# A nanobody against the molybdopterin synthase sulfur carrier subunit

The surface this nanobody covers lies on the sulfur carrier subunit of molybdopterin synthase from Myxococcales. It is a patch of largely hydrophobic strands, bordered by an acidic loop and a helix bearing an arginine. Every structure and binding effect described here is inferred by computation, and none has been observed experimentally.

Target sequence: MTSTTDAPTTDPRDTASGGREVQVLYFAALREQVGRAEEQLTLPAGEVRVAELVRLLEAKHPQLRLDAVRVALNEEFADASAPVAPGDVVALIPPVSGG

Starting nanobody: EVQLLESGGGLVQPGGSLRLSCAASGRTDDVFRMGWFRQAPGKGREFVATIGIHVGKTYYGDSVKGRFTISRDNSKNTAYLQMNSLRAEDTAVYYCAAQGPYHRAYYRAESYDYWGQGTQVTVSS

The predicted pose of the binder on its target:
Amino acid sequence: MTSTTDAPTTDPRDTASGGREVQVLYFAALREQVGRAEEQLTLPAGEVRVAELVRLLEAKHPQLRLDAVRVALNEEFADASAPVAPGDVVALIPPVSGG
Amino acid sequence: EVQLLESGGGLVQPGGSLRLSCAASGRTDDVFRMGWFRQAPGKGREFVATIGIHVGKTYYGDSVKGRFTISRDNSKNTAYLQMNSLRAEDTAVYYCAAQGPYHRAYYRAESYDYWGQGTQVTVSS
Repeated sequence: MTSTTDAPTTDPRDTASGGREVQVLYFAALREQVGRAEEQLTLPAGEVRVAELVRLLEAKHPQLRLDAVRVALNEEFADASAPVAPGDVVALIPPVSGG
Repeated sequence: EVQLLESGGGLVQPGGSLRLSCAASGRTDDVFRMGWFRQAPGKGREFVATIGIHVGKTYYGDSVKGRFTISRDNSKNTAYLQMNSLRAEDTAVYYCAAQGPYHRAYYRAESYDYWGQGTQVTVSS
């Protein structure tokens, strides 16, 4: 039996140890409400969609109000049913407050 | 608000290269894309290239694909446009532009909120 450690099965979304994280970016007032511009979030097992991701963030940060927020996955706007994969960059964009 | 400061234009022979720079300052934390448009005499502004600040997705106009490369250095809030194999038809004023997160279209000038003053590129023998 050969060593089991050298078989490369690479999906770009599985490149790191752990392999189930996404980067969350907070824009505008959300940045102030969370107290940071970004964070890493570990996805639960199985398929995760934007709607589920939003609920996870609300549970983690009870002060957040995300009901009017738009989401961009990897710099493209996505709806609530869009799948979220490890390695994605998830931008949370609140509505324009005027100006 | 965001200020954009361009540099790197000039006169170059056909087949030559130039590198344009665009440094962003001010409230840059809401910038979503930075890119370049160009305007030749008597023509409208043409999309050249743009790059996403966070992921680094790049997009190019058809007339420059394979010859121009856009890149970024987020530590300096700066985008670069490497222009190789320049031709006479590349002669134009090149404008740096920055887009906030509220616009979907990356190729339309009206979707860009902030603009530089422009820098002249002239390709002539």

Residues are numbered sequentially along each chain, without an antibody numbering scheme. Each round makes substitutions in the binder's parent sequence, meaning the best design so far, and is judged against it.

## The charged edges of the site

Round 1. The binder's R33, in CDR1, hydrogen-bonds to the backbone of target E75. What does R33T do?

Result: It is predicted to destabilize the complex, and no reliable binding pose emerges. Threonine is probably too short to reach the acidic loop, and it lacks arginine's complementary charge.

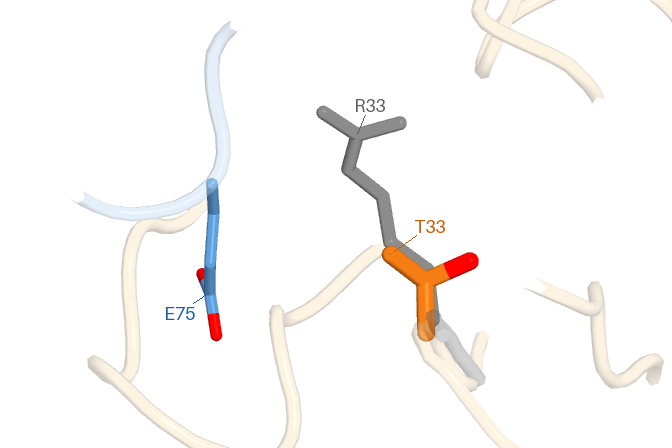
R33T near target E75, with the old side chain gray, the new one orange and target residues blue. Throughout, dashed lines are the polar contacts of just the one model drawn; some don't hold up in repeat predictions, and the text doesn't count them.

Round 2. Binder D30 forms a salt bridge with target R31, and K57 in CDR2 forms one with target E76. How does D30E/K57F fare?

Result: The pair is predicted to destabilize the complex, leaving its geometry uncertain. Phenylalanine cannot replace lysine's charge, though the longer acid at position 30 may also contribute.

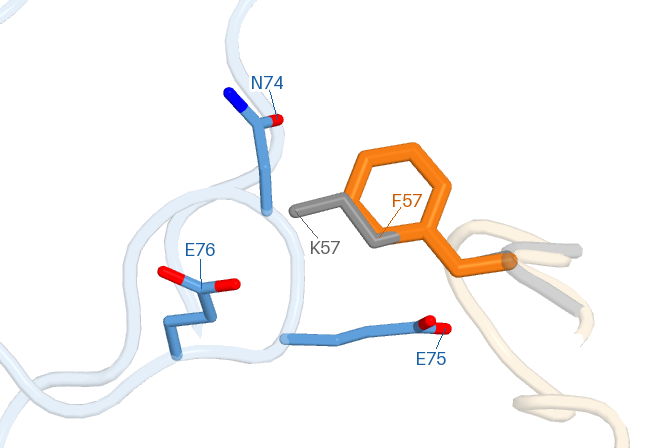
K57F overlaid on the parent's pose, with target N74, E75 and E76.

Round 3. Binder D29 also pairs with target R31, Y59 grazes target E76, and Y102 in CDR3 rests on target V96. What follows from D29E/Y59T/Y102D?

Result: Destabilization is predicted, with no dependable pose. Putting a charge against a hydrophobic valine is a plausible cost, but the three effects cannot be separated.

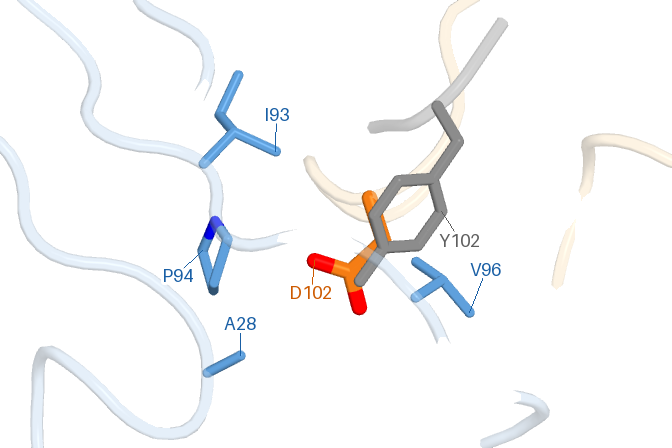
Y102D with target A28, I93, P94 and V96.

Round 4. D30E/G52D changes a binder partner of target R31 and a glycine that just brushes target E75. Does the complex gain or lose?

Result: The complex is predicted to lose stability, and the binder's placement is unclear. An aspartate near E75 may be repelled, although D30E could share the blame.

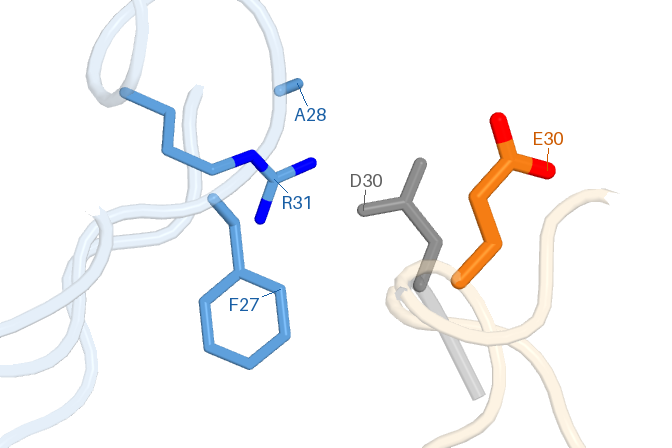
D30E overlaid on the parent's pose, with target F27, A28 and R31.

## CDR2 and the acidic loop

Round 5. Binder R33 bonds to the backbone of target E75, which binder I53 touches only lightly. What happens with R33H/I53F?

Result: These substitutions are predicted to destabilize the complex, and the pose is unresolved. Histidine, shorter than arginine and mostly neutral, may fail as threonine did, while the phenylalanine ring may crowd CDR2.

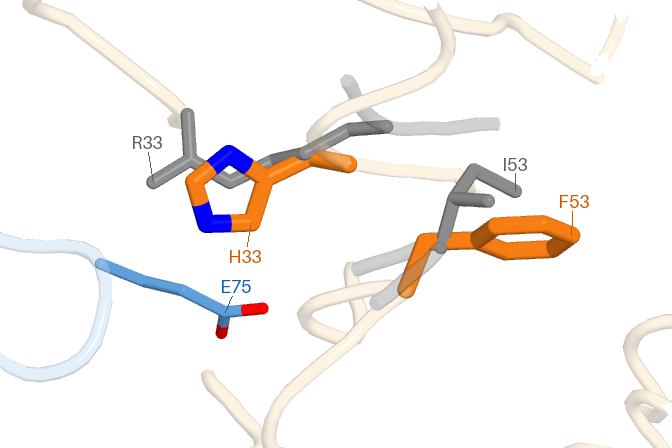
R33H and I53F near target E75.

Round 6. What about I53M alone, at that same marginal contact with target E75?

Result: Predicted stability is essentially unchanged, so the parent stays. M53 hydrogen-bonds to E75 through its backbone, an interaction that needs no particular side chain and brings no evident gain.

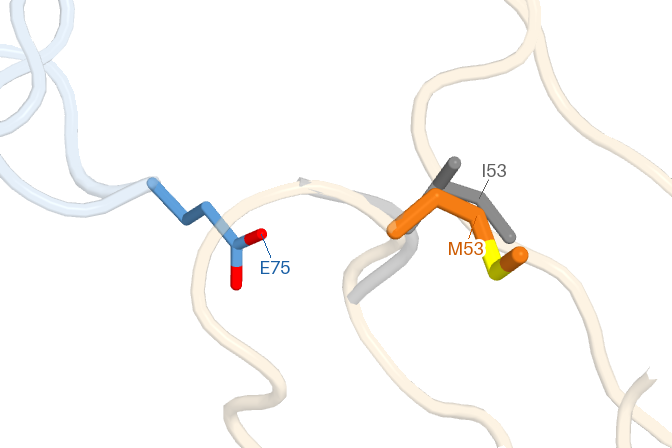
I53M near target E75.

Round 7. Binder I53 and Y59 sit at the fringes of target E75 and E76, respectively. How does I53V/Y59H compare?

Result: The pair is predicted to stabilize the complex and enters the parent sequence. Both new residues remain peripheral, while binder F32 gains packing against target A91. Smaller side chains may let the loops settle, but neither substitution can be credited individually.

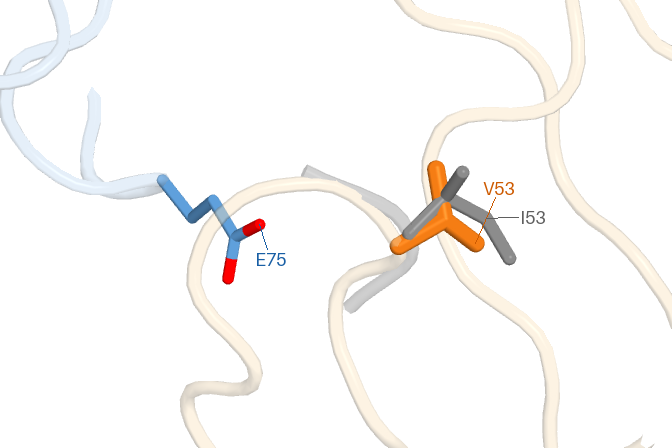
I53V near target E75.

Round 8. Binder G52 still makes only glancing contact with target E75. What is the effect of G52N?

Result: It is predicted to destabilize the complex strongly, and no trustworthy pose is found. In this parent, the loop may be unable to accommodate a side chain or give up glycine's flexibility.

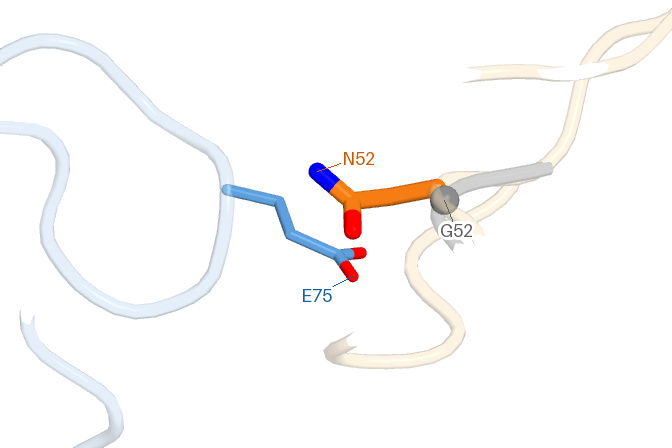
G52N overlaid on the parent's pose, with target E75.

Round 9. Binder D30 pairs with target R31. Binder K57 packs and forms a salt bridge with target E76, while its backbone bonds to E75. Where does D30N/K57H lead?

Result: A large destabilization is predicted, with the docking left in doubt. Both replacements are largely neutral, so salt bridges at opposite edges of the site are probably lost together.

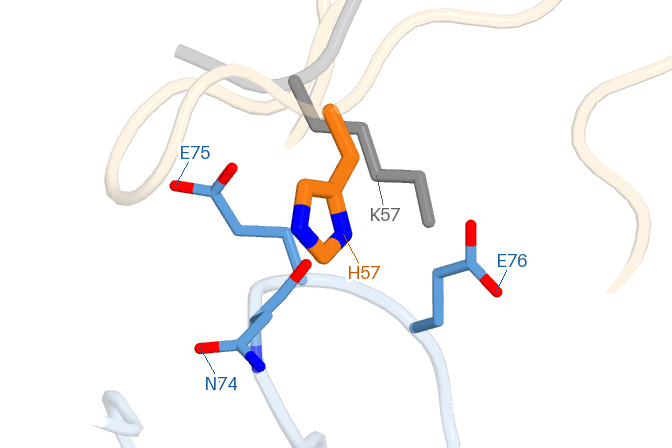
K57H with target N74, E75 and E76.

Round 10. R33H/G52M alters two binder neighbors of target E75, one bonded to its backbone and one scarcely in contact. What is the outcome?

Result: The complex is predicted to be far less stable, and its arrangement cannot be established. Arginine's reach is gone, and methionine adds bulk where this parent already disfavors asparagine. Either could be responsible.

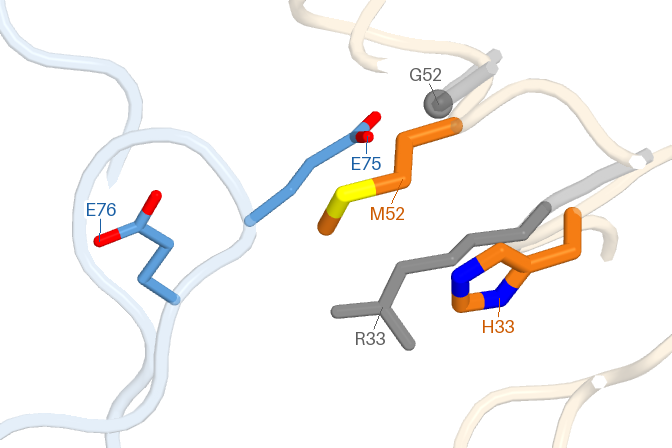
G52M and R33H with target E75 and E76.

## CDR3 and the hydrophobic patch

Round 11. Binder D29 now only skims target F27 and R31, while Y102 lies against target I93 and V96. What does D29E/Y102R bring?

Result: It is predicted to destabilize the complex severely, without a credible pose. Like aspartate earlier, arginine may suit these hydrophobic neighbors poorly, but both variants also carry D29E.

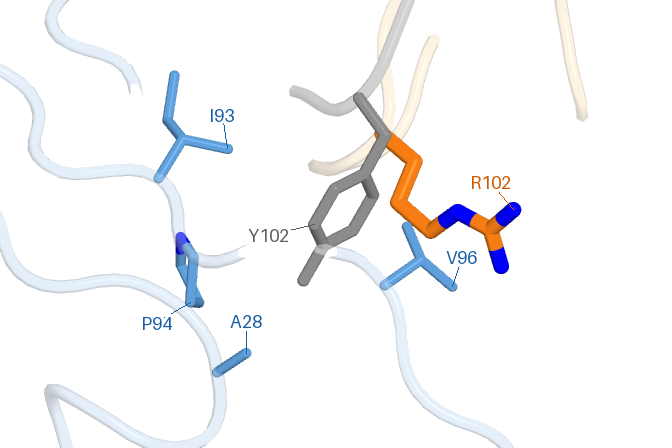
Y102R overlaid on the parent's pose, with target A28, I93, P94 and V96.

Round 12. Y102F removes just the hydroxyl from the binder ring lying on target I93 and V96. Does that matter?

Result: The change is predicted to stabilize the complex and is carried forward. F102 packs against target I93 and P94 and makes a backbone hydrogen bond to target R70, although binder F32 loses contact with A91. In this parent, the less polar ring seems to find a better seat.

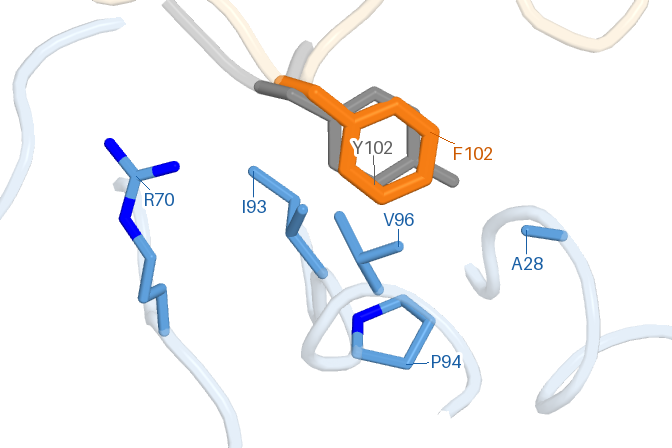
Y102F with target A28, R70, I93, P94 and V96.

Round 13. Binder R104 leans on target F77 and R70, bringing two positive charges close together. What does R104M do?

Result: Methionine is predicted to destabilize the complex. It keeps the F77 contact and removes the like-charge pairing, but packing with R70 goes too. Hydrogen bonds from binder D30 to target A28 and from binder V53 to target E75 also vanish, suggesting a shift that here outweighs the electrostatic relief.

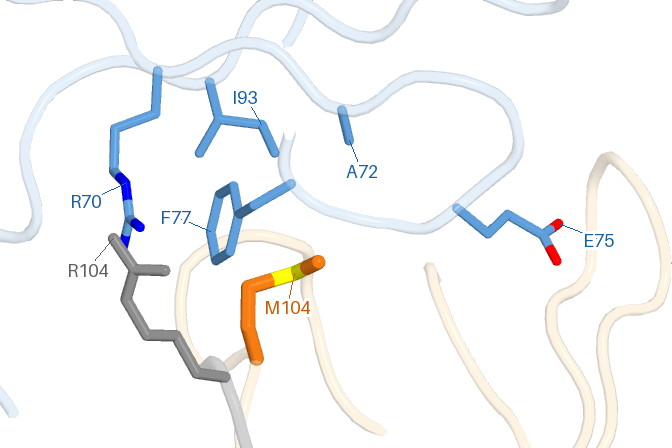
R104M with target R70, A72, E75, F77 and I93.

Round 14. Binder R33 now barely reaches target E75, V53 bonds to it through the backbone, and F102 contacts target R70, I93 and P94. How does R33H/V53Y/F102L fare?

Result: Predicted stability falls sharply, and the pose is indeterminate. Losing the arginine, enlarging position 53 and removing the ring at 102 are all plausible causes.

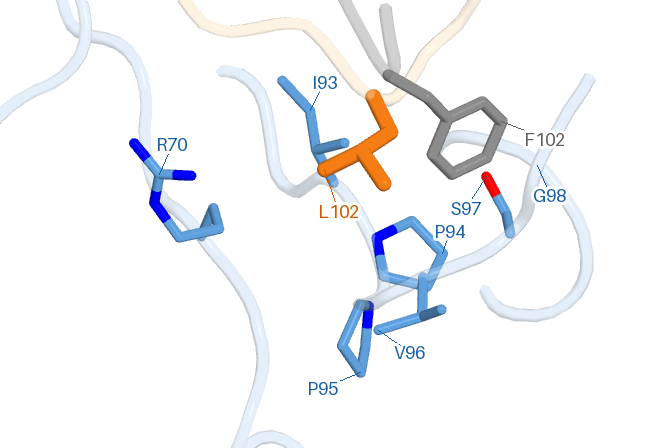
F102L with target R70, I93, P94, P95, V96, S97 and G98.

Round 15. Binder G100 has no persistent target contact, F102 meets target R70, I93 and P94, and R104 meets target R70 and F77. What comes of G100L/F102Y/R104M?

Result: Together they are predicted to stabilize the complex, and all three join the parent sequence. Y102 returns to target I93 and V96, M104 rests on F77, and binder D30 gains packing with target F27. L100 has no lasting target contact but might reshape CDR3. Since R104M alone is unfavorable, its value appears to depend on its neighbors.

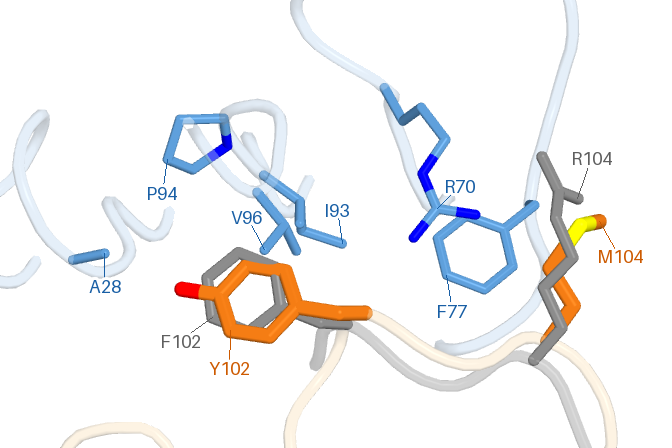
F102Y and R104M with target A28, R70, F77, I93, P94 and V96.

## Where CDR1 and CDR2 meet the target

Round 16. Binder D30 packs against target F27, bonds to the A28 backbone and pairs with R31. Binder V55 contacts target N74, E75 and V89, with a backbone bond to E75. What about D30P/V55T?

Result: The pair is predicted to destabilize the complex greatly. T55 keeps similar contacts, but P30 merely brushes F27. Binder D29 takes over the salt bridge, while binder R27 approaches the like-charged target R31. Binder H54 loses its F27 packing, and both H54 and G56 lose backbone bonds to E75. Proline's lack of charge and rigid backbone may disturb the wider interface, though V55T could contribute.

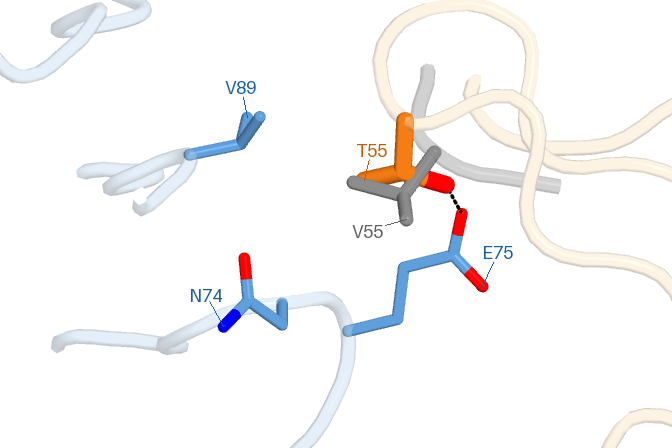
V55T with target N74, E75 and V89.

Round 17. Binder D29 lightly touches target F27 and R31, D30 engages target F27, A28 and R31, and Y102 covers target I93 and V96. How does D29S/D30Q/Y102F compare?

Result: A major destabilization is predicted. S29 and Q30 make only faint contacts, and F102 packs against target P94 and V96. Because Y102F is favorable in an earlier parent, the loss of both acids facing R31 is the likelier explanation.

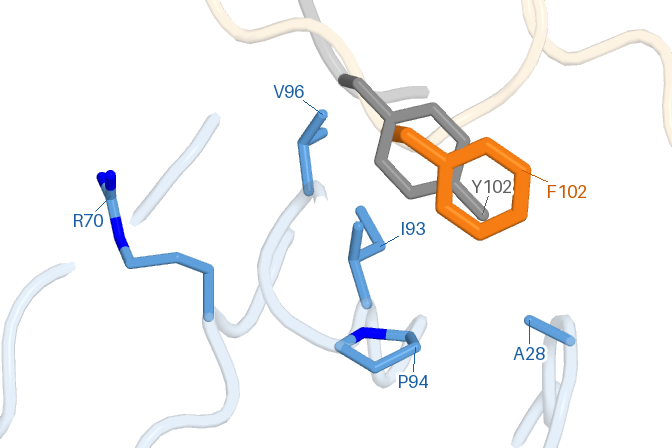
Y102F with target A28, R70, I93, P94 and V96.

Round 18. Binder G52 hardly touches target E75, and S111 in CDR3 has no consistent target contact. What is the effect of G52N/S111D?

Result: The combination is predicted to stabilize the complex and is kept. Binder N52 and H59 hydrogen-bond to E75, R33 forms a salt bridge with it, and D29 packs against target R31. In exchange, binder H54 and V55 lose their backbone bonds to E75, and V55 leaves target N74. Side chains seem to take over the grip on E75. D111 makes no steady target contact, so the reversal from round 8 might reflect either its indirect influence or the intervening CDR3 changes.

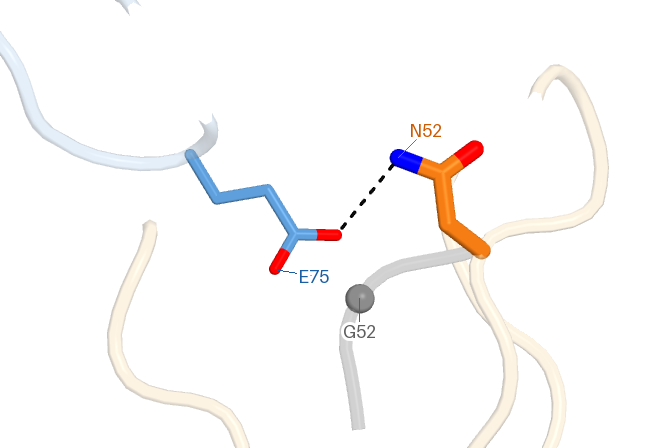
G52N near target E75.

## What the target wants

The best design overall comes from round 18 and carries G52N/I53V/Y59H/G100L/R104M/S111D. It is predicted to form a far more stable complex than the starting nanobody, with a confidently modelled interface.

Final nanobody: EVQLLESGGGLVQPGGSLRLSCAASGRTDDVFRMGWFRQAPGKGREFVATINVHVGKTHYGDSVKGRFTISRDNSKNTAYLQMNSLRAEDTAVYYCAAQLPYHMAYYRAEDYDYWGQGTQVTVSS

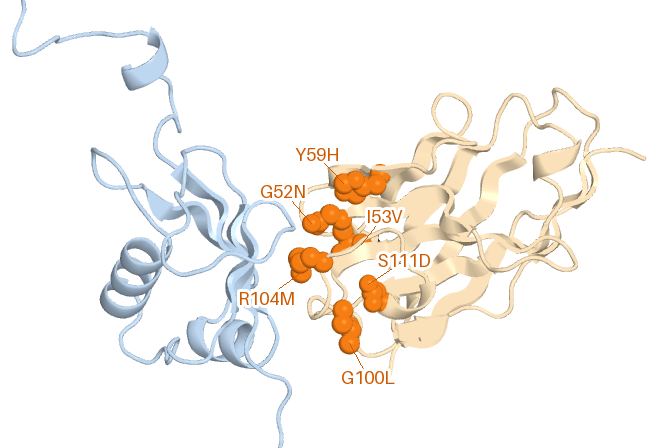
The whole final complex, with the target pale blue, the binder pale orange and side chains that differ from the start as orange spheres.

The predictions favor a hydrophobic center held between charged edges. In the center, binder F32, H54 and P101 cover target F27, with H54 also reaching L25 and V55 resting on V89. An aromatic ring at binder position 102 suits the patch around target I93, with tyrosine or phenylalanine preferred according to context. Binder M104 spans target A72, E75, E76 and F77, but is favored only alongside other CDR3 changes.

At one edge, target R31 calls for an acid, best supplied by binder D30 with D29 beside it. At the other, target E75 favors binder R33 and hydrogen-bonding partners such as N52 and H59, although asparagine at 52 depends on the surrounding sequence.

The predictions argue against shortening R33, the one edge residue whose replacement is tested alone and disfavored in every variant. More tentatively, because these changes come only in combinations, they discourage replacing D30 or K57, placing a large ring at binder position 53, or putting a charge at 102.